# A minibinder against Dromaiocalcin-1, residue by residue

The starting design is a 65-residue minibinder with three helices. It lays its second and third helices against a helix of the target, Dromaiocalcin-1, and the loops nearby. None of these binders has been made or assayed, so every structure and outcome is computed.

Target sequence: LRPALQGVRASPCPKGWLDFRGNCYGYFRHELPWRKAQAWCRALRDGCHLASIHSAEEHRAIARFVSQCQRGEEEENVWIGLRQLVKLWAWSDGSKMRYSAWDDDEFTKGNYCAALEDSSGFLSWEDDSCGERNAFICKYAA

Starting binder sequence: MTREEKYAMLKARFMEAAKEKGVATEAEASKLFDEVFDVFFADPNDPNNEKDLVAFQDFYLPFKQ

On binder helix 2, Val36, Val39 and Phe40 together cover target Leu32, Arg35, Lys36 and Ala39, while Glu35 pairs with target Arg42. On binder helix 3, Asp52 forms salt bridges with target Lys36 and Arg133, Phe59 rests against target Trp40 and Ala43, and Phe63 meets target Pro14, Trp17 and Leu44.

Each trial makes one or more replacements in the current lead, the best binder so far, and is compared with it.

## The binder's C-terminal region and helix 2

Trial 1 makes the replacement Q65D at the binder's tail, where Gln65 has no lasting contact with the target. The variant ranks worse. Asp65 finds no partner either; binder Leu32 now touches target Ala43, but binder Glu35 loses its salt bridge to target Arg42. That loss may contribute, though its link to the tail is unclear.

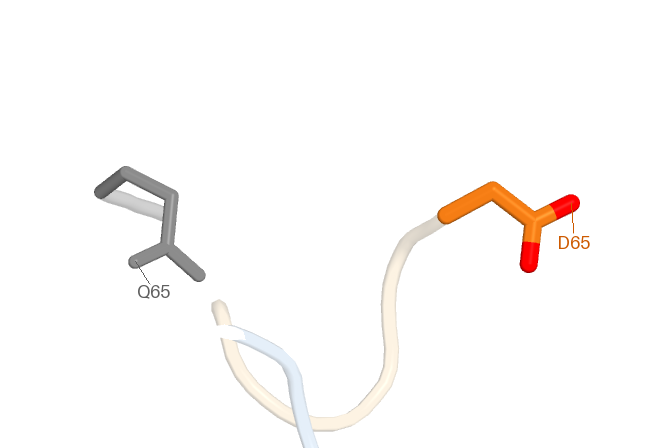
Q65D, with the old binder laid onto the new pose, the old side chain gray and the new one orange; target residues, blue in close-ups, are too distant to appear. Only one of the repeated predictions is pictured each time, with dashes for its possible hydrogen bonds; the text goes by what most predictions agree on, which may be fewer bonds.

In trial 2, V54N changes a helix 3 valine that does not engage the target. The result is inferior by the score. Asn54 also stays out of the interface, and binder Leu32 gains contact with target Ala43. The contacts do not explain the decline, but asparagine's low preference for helices might.

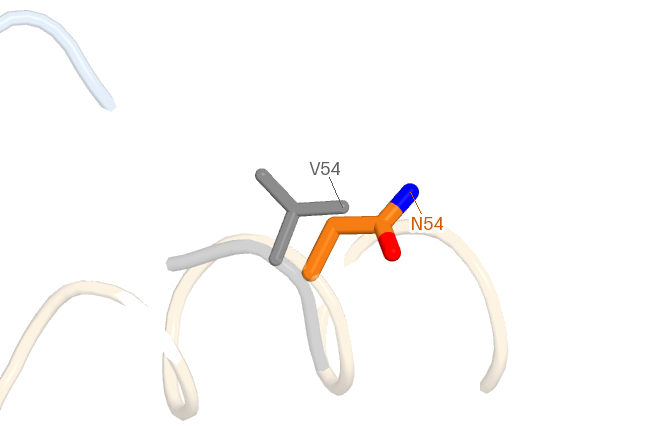
The V54N site, with no target residue near enough to draw.

Trial 3, P62E, exchanges a proline late in helix 3 that has no regular target partner. It probably ranks worse. Glu62 lies against target Phe28, while binder Val23 and Leu32 reach target Arg45 and Ala43, respectively. Added contacts need not help: a carboxylate may be a poor neighbor for a nonpolar ring.

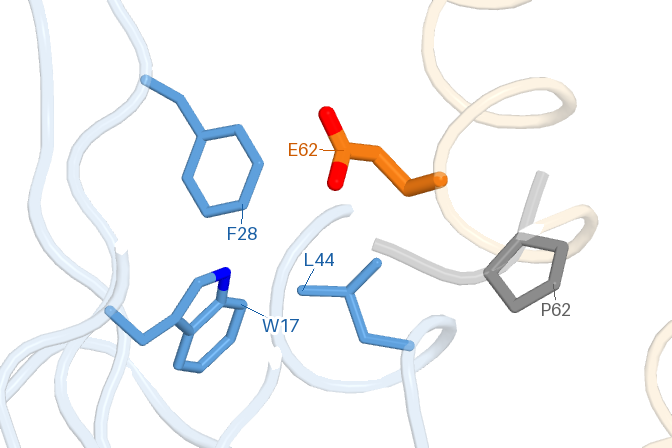
P62E beside target Trp17, Phe28 and Leu44.

Trial 4 tries V36E on helix 2, where Val36 sits against target Ala39. The modelled interface deteriorates sharply, and the binder can no longer be placed with confidence. A likely reason is that a charge here must shed water to face a methyl group that cannot compensate for it.

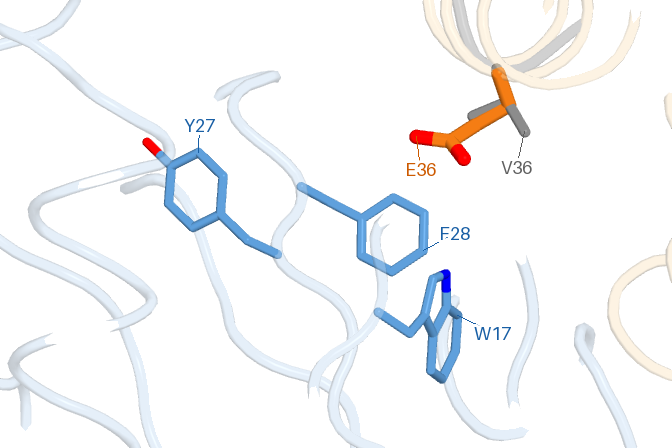
V36E with target Trp17, Tyr27 and Phe28, the old binder overlaid on the new pose.

With F63W, trial 5 enlarges the ring that touches target Pro14, Trp17 and Leu44. The ranking is essentially unchanged, and the starting design remains the current lead. Trp63 trades that packing for a hydrogen bond to the backbone of target Ala43. Binder Leu32 and Gln65 gain contacts with target Ala43 and Pro14, while binder Glu35 loses its salt bridge. The gains and losses plausibly cancel.

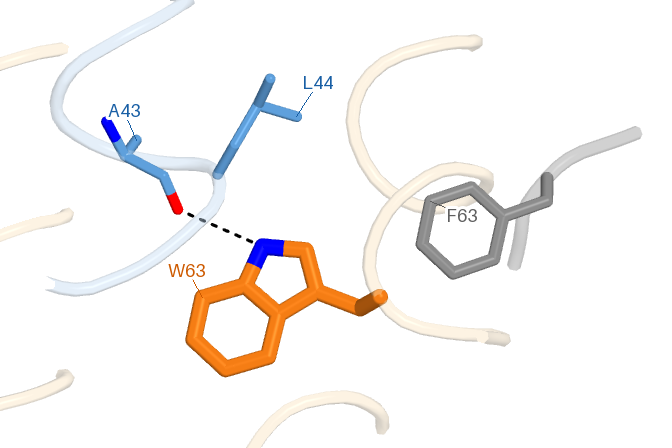
F63W near target Ala43 and Leu44, with the old binder superimposed on the new pose.

## Around target His30, Lys36 and Arg133

Trial 6 combines V39Q/K51E/D58Y/F59M. Binder Val39 contacts target Arg35, Lys36 and Ala39, and binder Lys51 lies near the similarly charged target Arg133. Binder Asp58 hydrogen-bonds to target His30, and binder Phe59 covers target Trp40 and Ala43. The combination ranks far worse, with no reliable docking arrangement. Disturbing nonpolar packing on both helices could be responsible, but no single replacement can be blamed.

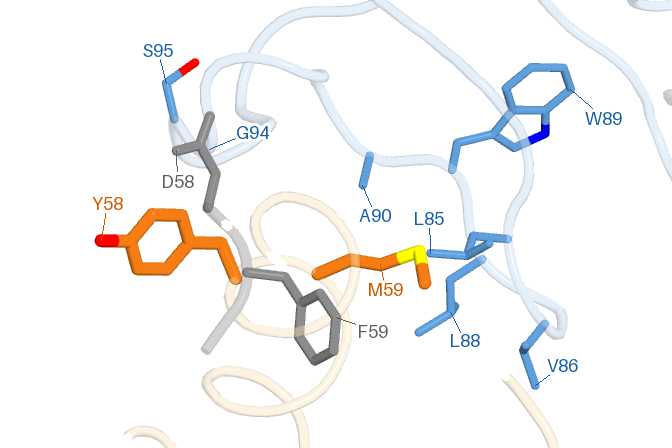
F59M and D58Y, with the old binder laid onto the new pose, near target residues including Leu85, Leu88 and Trp89.

Trial 7 introduces K21I/E35Y/D52L/A55H. In that order, the original residues hydrogen-bond to the backbone of target Leu44, pair with target Arg42, bridge target Lys36 and Arg133, and touch target His30. By the score, this design is far inferior. Its placement is too uncertain to assign contacts. Removing acidic partners from a positively charged surface is one plausible cause.

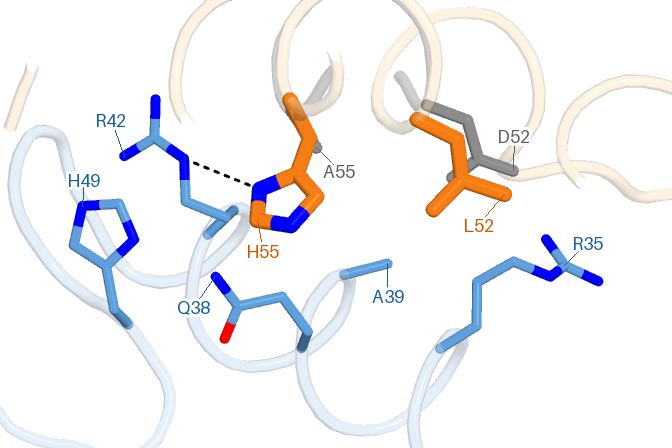
A55H and D52L with target Arg35, Gln38, Ala39, Arg42 and His49, the old binder overlaid on the new pose.

Trial 8 makes only N48W, at a helix 3 residue that leans on target Arg133. It ranks far worse, and no dependable binding geometry emerges. Tryptophan can stack with arginine, but this site may lack room for so large a ring.

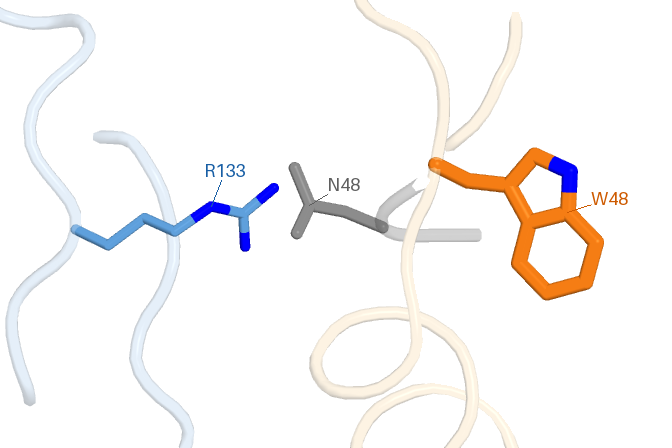
N48W and target Arg133.

Trial 9 applies K21Y/V39I/N48E/K51D. Binder Lys21 bonds to the backbone of target Leu44, and Val39 covers target Arg35, Lys36 and Ala39; binder Asn48 and Lys51 adjoin target Arg133. The modelled interface deteriorates, so the starting design stays. Glu48 forms a salt bridge with target Arg133, but Tyr21 and Asp51 have no persistent partners, and Ile39 misses target Arg35. These losses may outweigh both the new charge pair and added packing by binder Val23, Leu32 and Ala55.

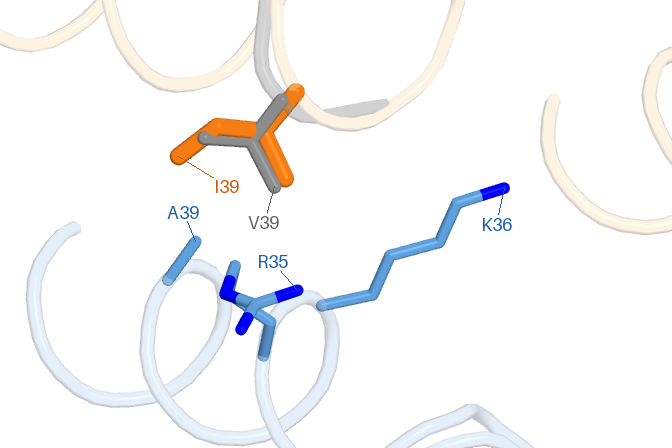
V39I against target Arg35, Lys36 and Ala39.

## The target helix at Ala39 and Ala43

Trial 10 brings together E16R/V36M/D38A/V54T. Of the old residues, only Val36 consistently touches the target, at Ala39. The design ranks better and becomes the current lead, carrying all four replacements forward. Met36 spans target Ala39, Trp40 and Ala43, while Arg16, Ala38 and Thr54 stay outside the interface. Broader nonpolar coverage is an attractive explanation, although this trial does not isolate it.

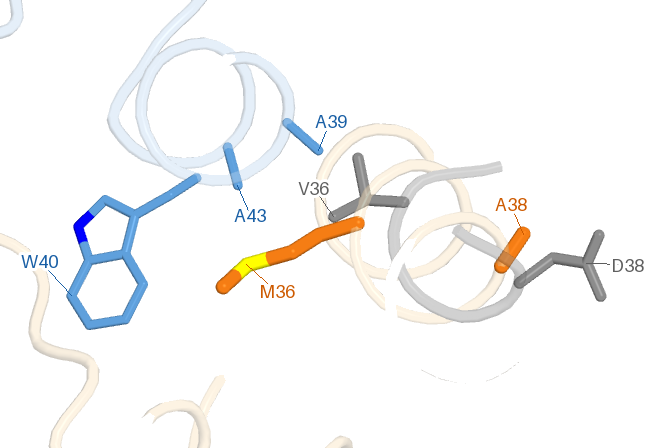
V36M and D38A with target Ala39, Trp40 and Ala43.

Trial 11, M36Y, replaces the methionine lying across target Ala39, Trp40 and Ala43. The modelled interface improves greatly, and Tyr36 joins the current lead. It packs against target Ala39 and Ala43 and hydrogen-bonds to their backbone. Alanine's small side chain leaves the main chain accessible, which probably suits a flat ring with a polar tip.

The binder also shifts. Its Asn49 gains a hydrogen bond to target Lys36, and its Asp52 bonds to target His30 and touches target Leu32. Binder Val39 releases target Lys36, while binder Phe40 loses its contact with target Leu32 and its backbone bond to target Lys36. The benefit may therefore owe something to the whole rearrangement.

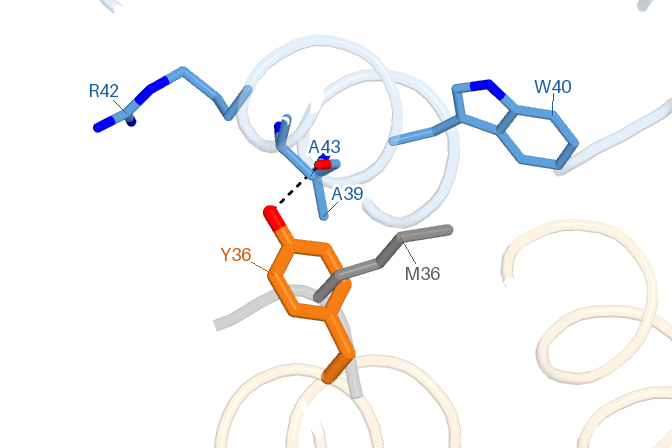
M36Y among target Ala39, Trp40, Arg42 and Ala43.

In trial 12, Y60V shortens a helix 3 side chain that rests on target Ala43. This variant is inferior by the score. Val60 still reaches that alanine, and binder Lys64 gains a bond to its backbone. However, binder Tyr36 loses its hydrogen bonds and its packing against target Ala39, suggesting that Tyr60 helps position it.

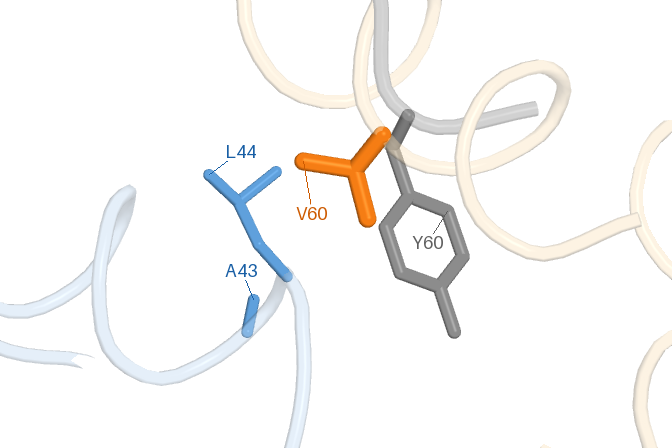
Y60V next to target Ala43 and Leu44.

## Binder helix 3 along target His30 and Trp40

Trial 13 tests A8R/N48H/D52E/F59Y. Binder Ala8 is outside the interface, and Asn48 touches target Arg133. Binder Asp52 engages target His30, Leu32, Lys36 and Arg133, while binder Phe59 now contacts target Phe28, Trp40 and Leu44. The set ranks worse. Arg8 has no partner, His48 and Tyr59 preserve the packing, and Glu52 keeps the salt bridges but drops the bond to target His30. Binder Leu32, Val39 and Phe40 gain contacts, yet binder Tyr36 again loses its hydrogen bonds and its hold on target Ala39, a possible source of the decline.

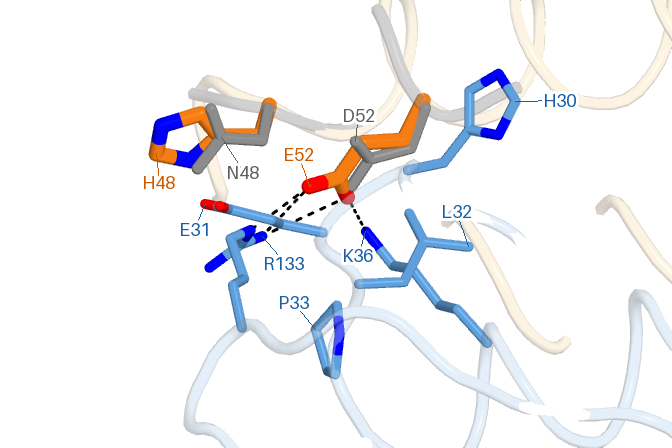
D52E and N48H with target His30, Glu31, Leu32, Pro33, Lys36 and Arg133.

Trial 14 takes F59Y alone, at the ring contacting target Phe28, Trp40 and Leu44. It ranks about level with the current lead and is not kept. Tyr59 retains those contacts and hydrogen-bonds to target Trp17. Binder Phe40 regains its backbone bond to target Lys36, while binder Tyr36 loses its bond to target Ala39. The hydroxyl seems tolerated, so it is unlikely to explain trial 13 by itself.

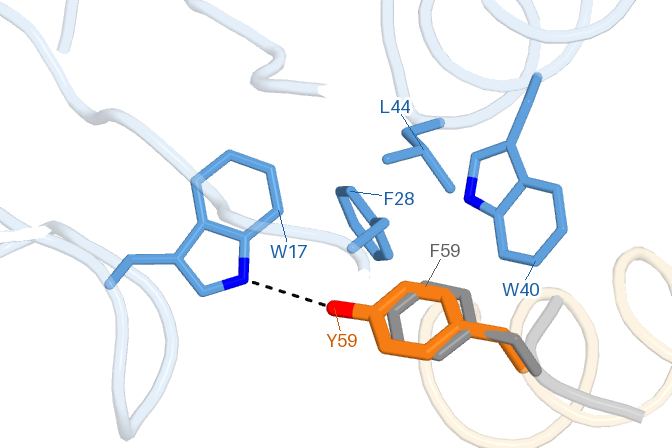
F59Y with target Trp17, Phe28, Trp40 and Leu44.

Trial 15 makes A55T, where the binder's alanine nestles against target His30 and Trp40. The score barely moves, and Ala55 stays. Thr55 keeps the same neighbors and binder Lys64 reaches target Leu44, but binder Tyr36 and Asp52 lose their hydrogen bonds to the target backbone and His30, respectively. Since Tyr36 still packs against target Ala39, the seating of its ring may matter more than those bonds.

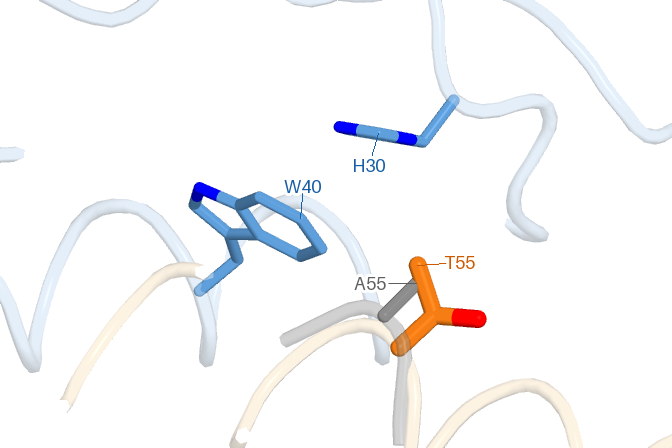
A55T alongside target His30 and Trp40.

Trial 16, Q57L, alters a helix 3 glutamine with no sustained target contact. The design is slightly superior by the score and becomes the current lead. Leu57 does not engage the target either, although binder Lys64 now lies against target Leu44. Leucine favors helices and may steady this one, but the contacts offer no direct explanation.

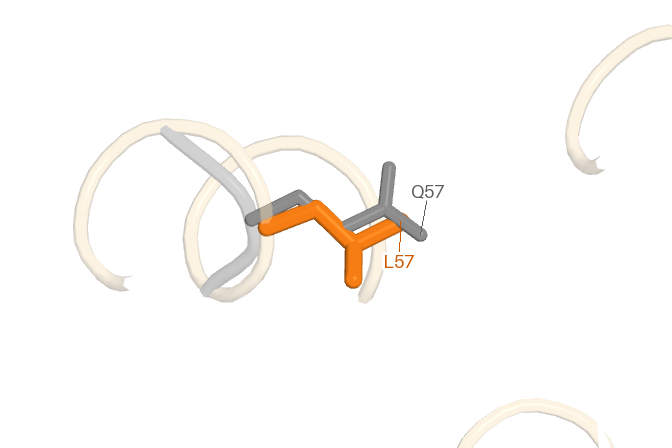
The Q57L site, with no target residue within drawing distance.

## Across the target helix, from Arg35 to Leu44

Trial 17 introduces V39Y at a valine that now makes a backbone hydrogen bond with target Arg35. The modelled interface is about as good as before, so Val39 is retained. Tyr39 keeps that bond, touches target Ala39 and hydrogen-bonds to target Arg42, while binder Lys64 loses its packing on target Leu44. The new bond may add little because water already satisfies such polar groups.

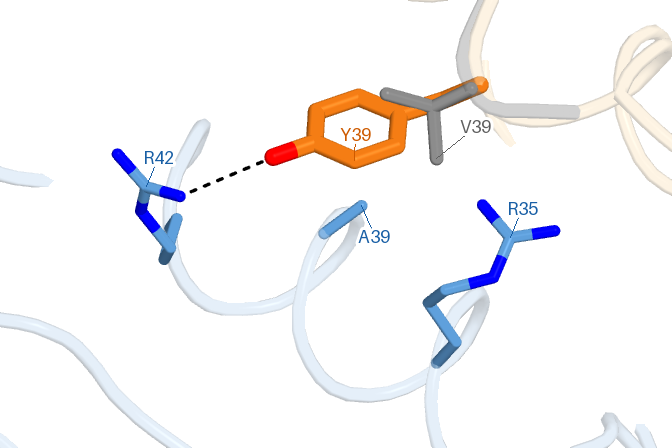
V39Y near target Arg35, Ala39 and Arg42.

Trial 18 combines K19A/A24G/A38D/D52E. Only Asp52 among the old residues has regular partners: target His30, Leu32, Lys36 and Arg133. The ranking holds roughly steady, and none of the replacements is adopted. Glu52 preserves the salt bridges but loses the bond to target His30, and the other new residues stay unengaged. Among nearby adjustments, binder Asp46 switches from target Lys36 to Arg133, and binder Lys51 no longer crowds that arginine. Keeping a negative charge at position 52 may matter more than its exact reach.

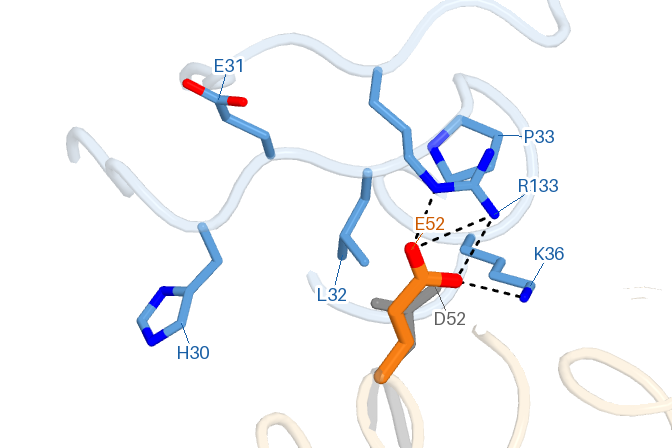
D52E with target residues including His30, Leu32, Lys36 and Arg133.

In trial 19, Y60F removes the hydroxyl from the tyrosine on binder helix 3 that touches target Ala43. The variant ranks far worse and is discarded. Phe60 contacts target Trp40, Ala43 and Leu44, and binder Phe59 reaches target His30. Yet binder Tyr36 loses its hydrogen bonds and its packing on target Ala39, just as with Y60V. Both replacements lack the hydroxyl, which suggests that it supports the arrangement around Tyr36. Why phenylalanine costs more than valine is not clear from the contacts.

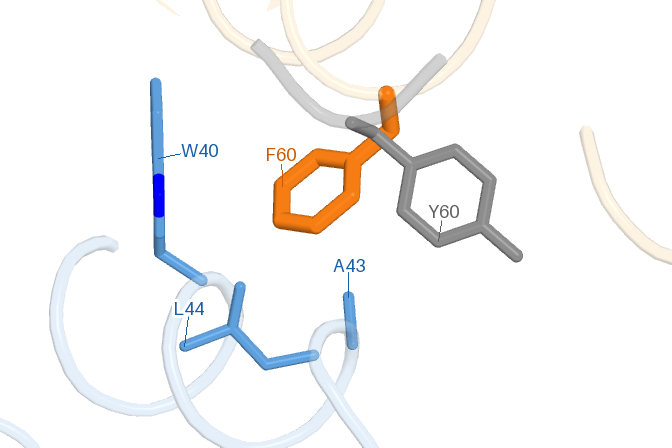
Y60F against target Trp40, Ala43 and Leu44.

## The interface as a whole

The best design comes from trial 16. It carries E16R/V36Y/D38A/V54T/Q57L, ranks far better than the start and has a confidently predicted interface.

Final binder sequence: MTREEKYAMLKARFMRAAKEKGVATEAEASKLFDEYFAVFFADPNDPNNEKDLTAFLDFYLPFKQ

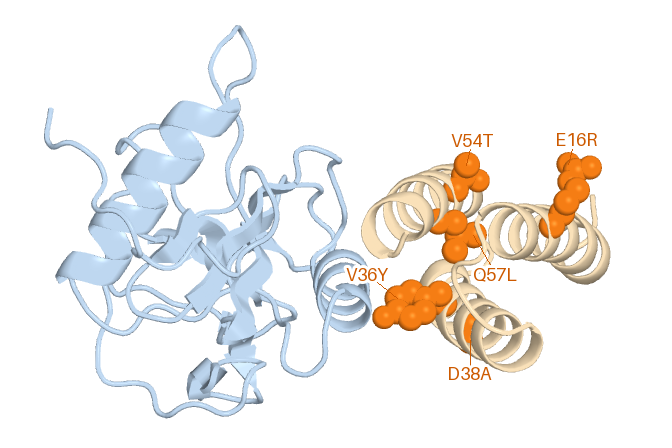
The final complex, with the target pale blue, the binder pale orange and the side chains that differ from the start shown as orange spheres.

The predictions favor tyrosine at binder position 36, lying over target Ala39 and Ala43 within reach of their backbone, together with tyrosine at position 60. Beside them, binder Phe56, Phe59 and Phe63 cover the nonpolar surface formed by target Pro14, Trp17, Phe28, Trp40, Ala43 and Leu44. Aromatic side chains appear to suit this patch, with no advantage for tyrosine at 59 or tryptophan at 63.

At the charged end, the models favor an acidic binder residue at 52 facing target Lys36 and Arg133, with binder Asp46 and Asn49 also engaging that lysine. A small side chain, alanine or threonine, fits binder position 55 against target His30 and Trp40.

The predictions argue against glutamate at binder position 36, tryptophan at 48, asparagine at 54 and valine or phenylalanine at 60. Replacing several interface residues at once also fares poorly. Extra contacts alone do not promise stronger predicted binding, especially when binder Tyr36 loses its seat on target Ala39.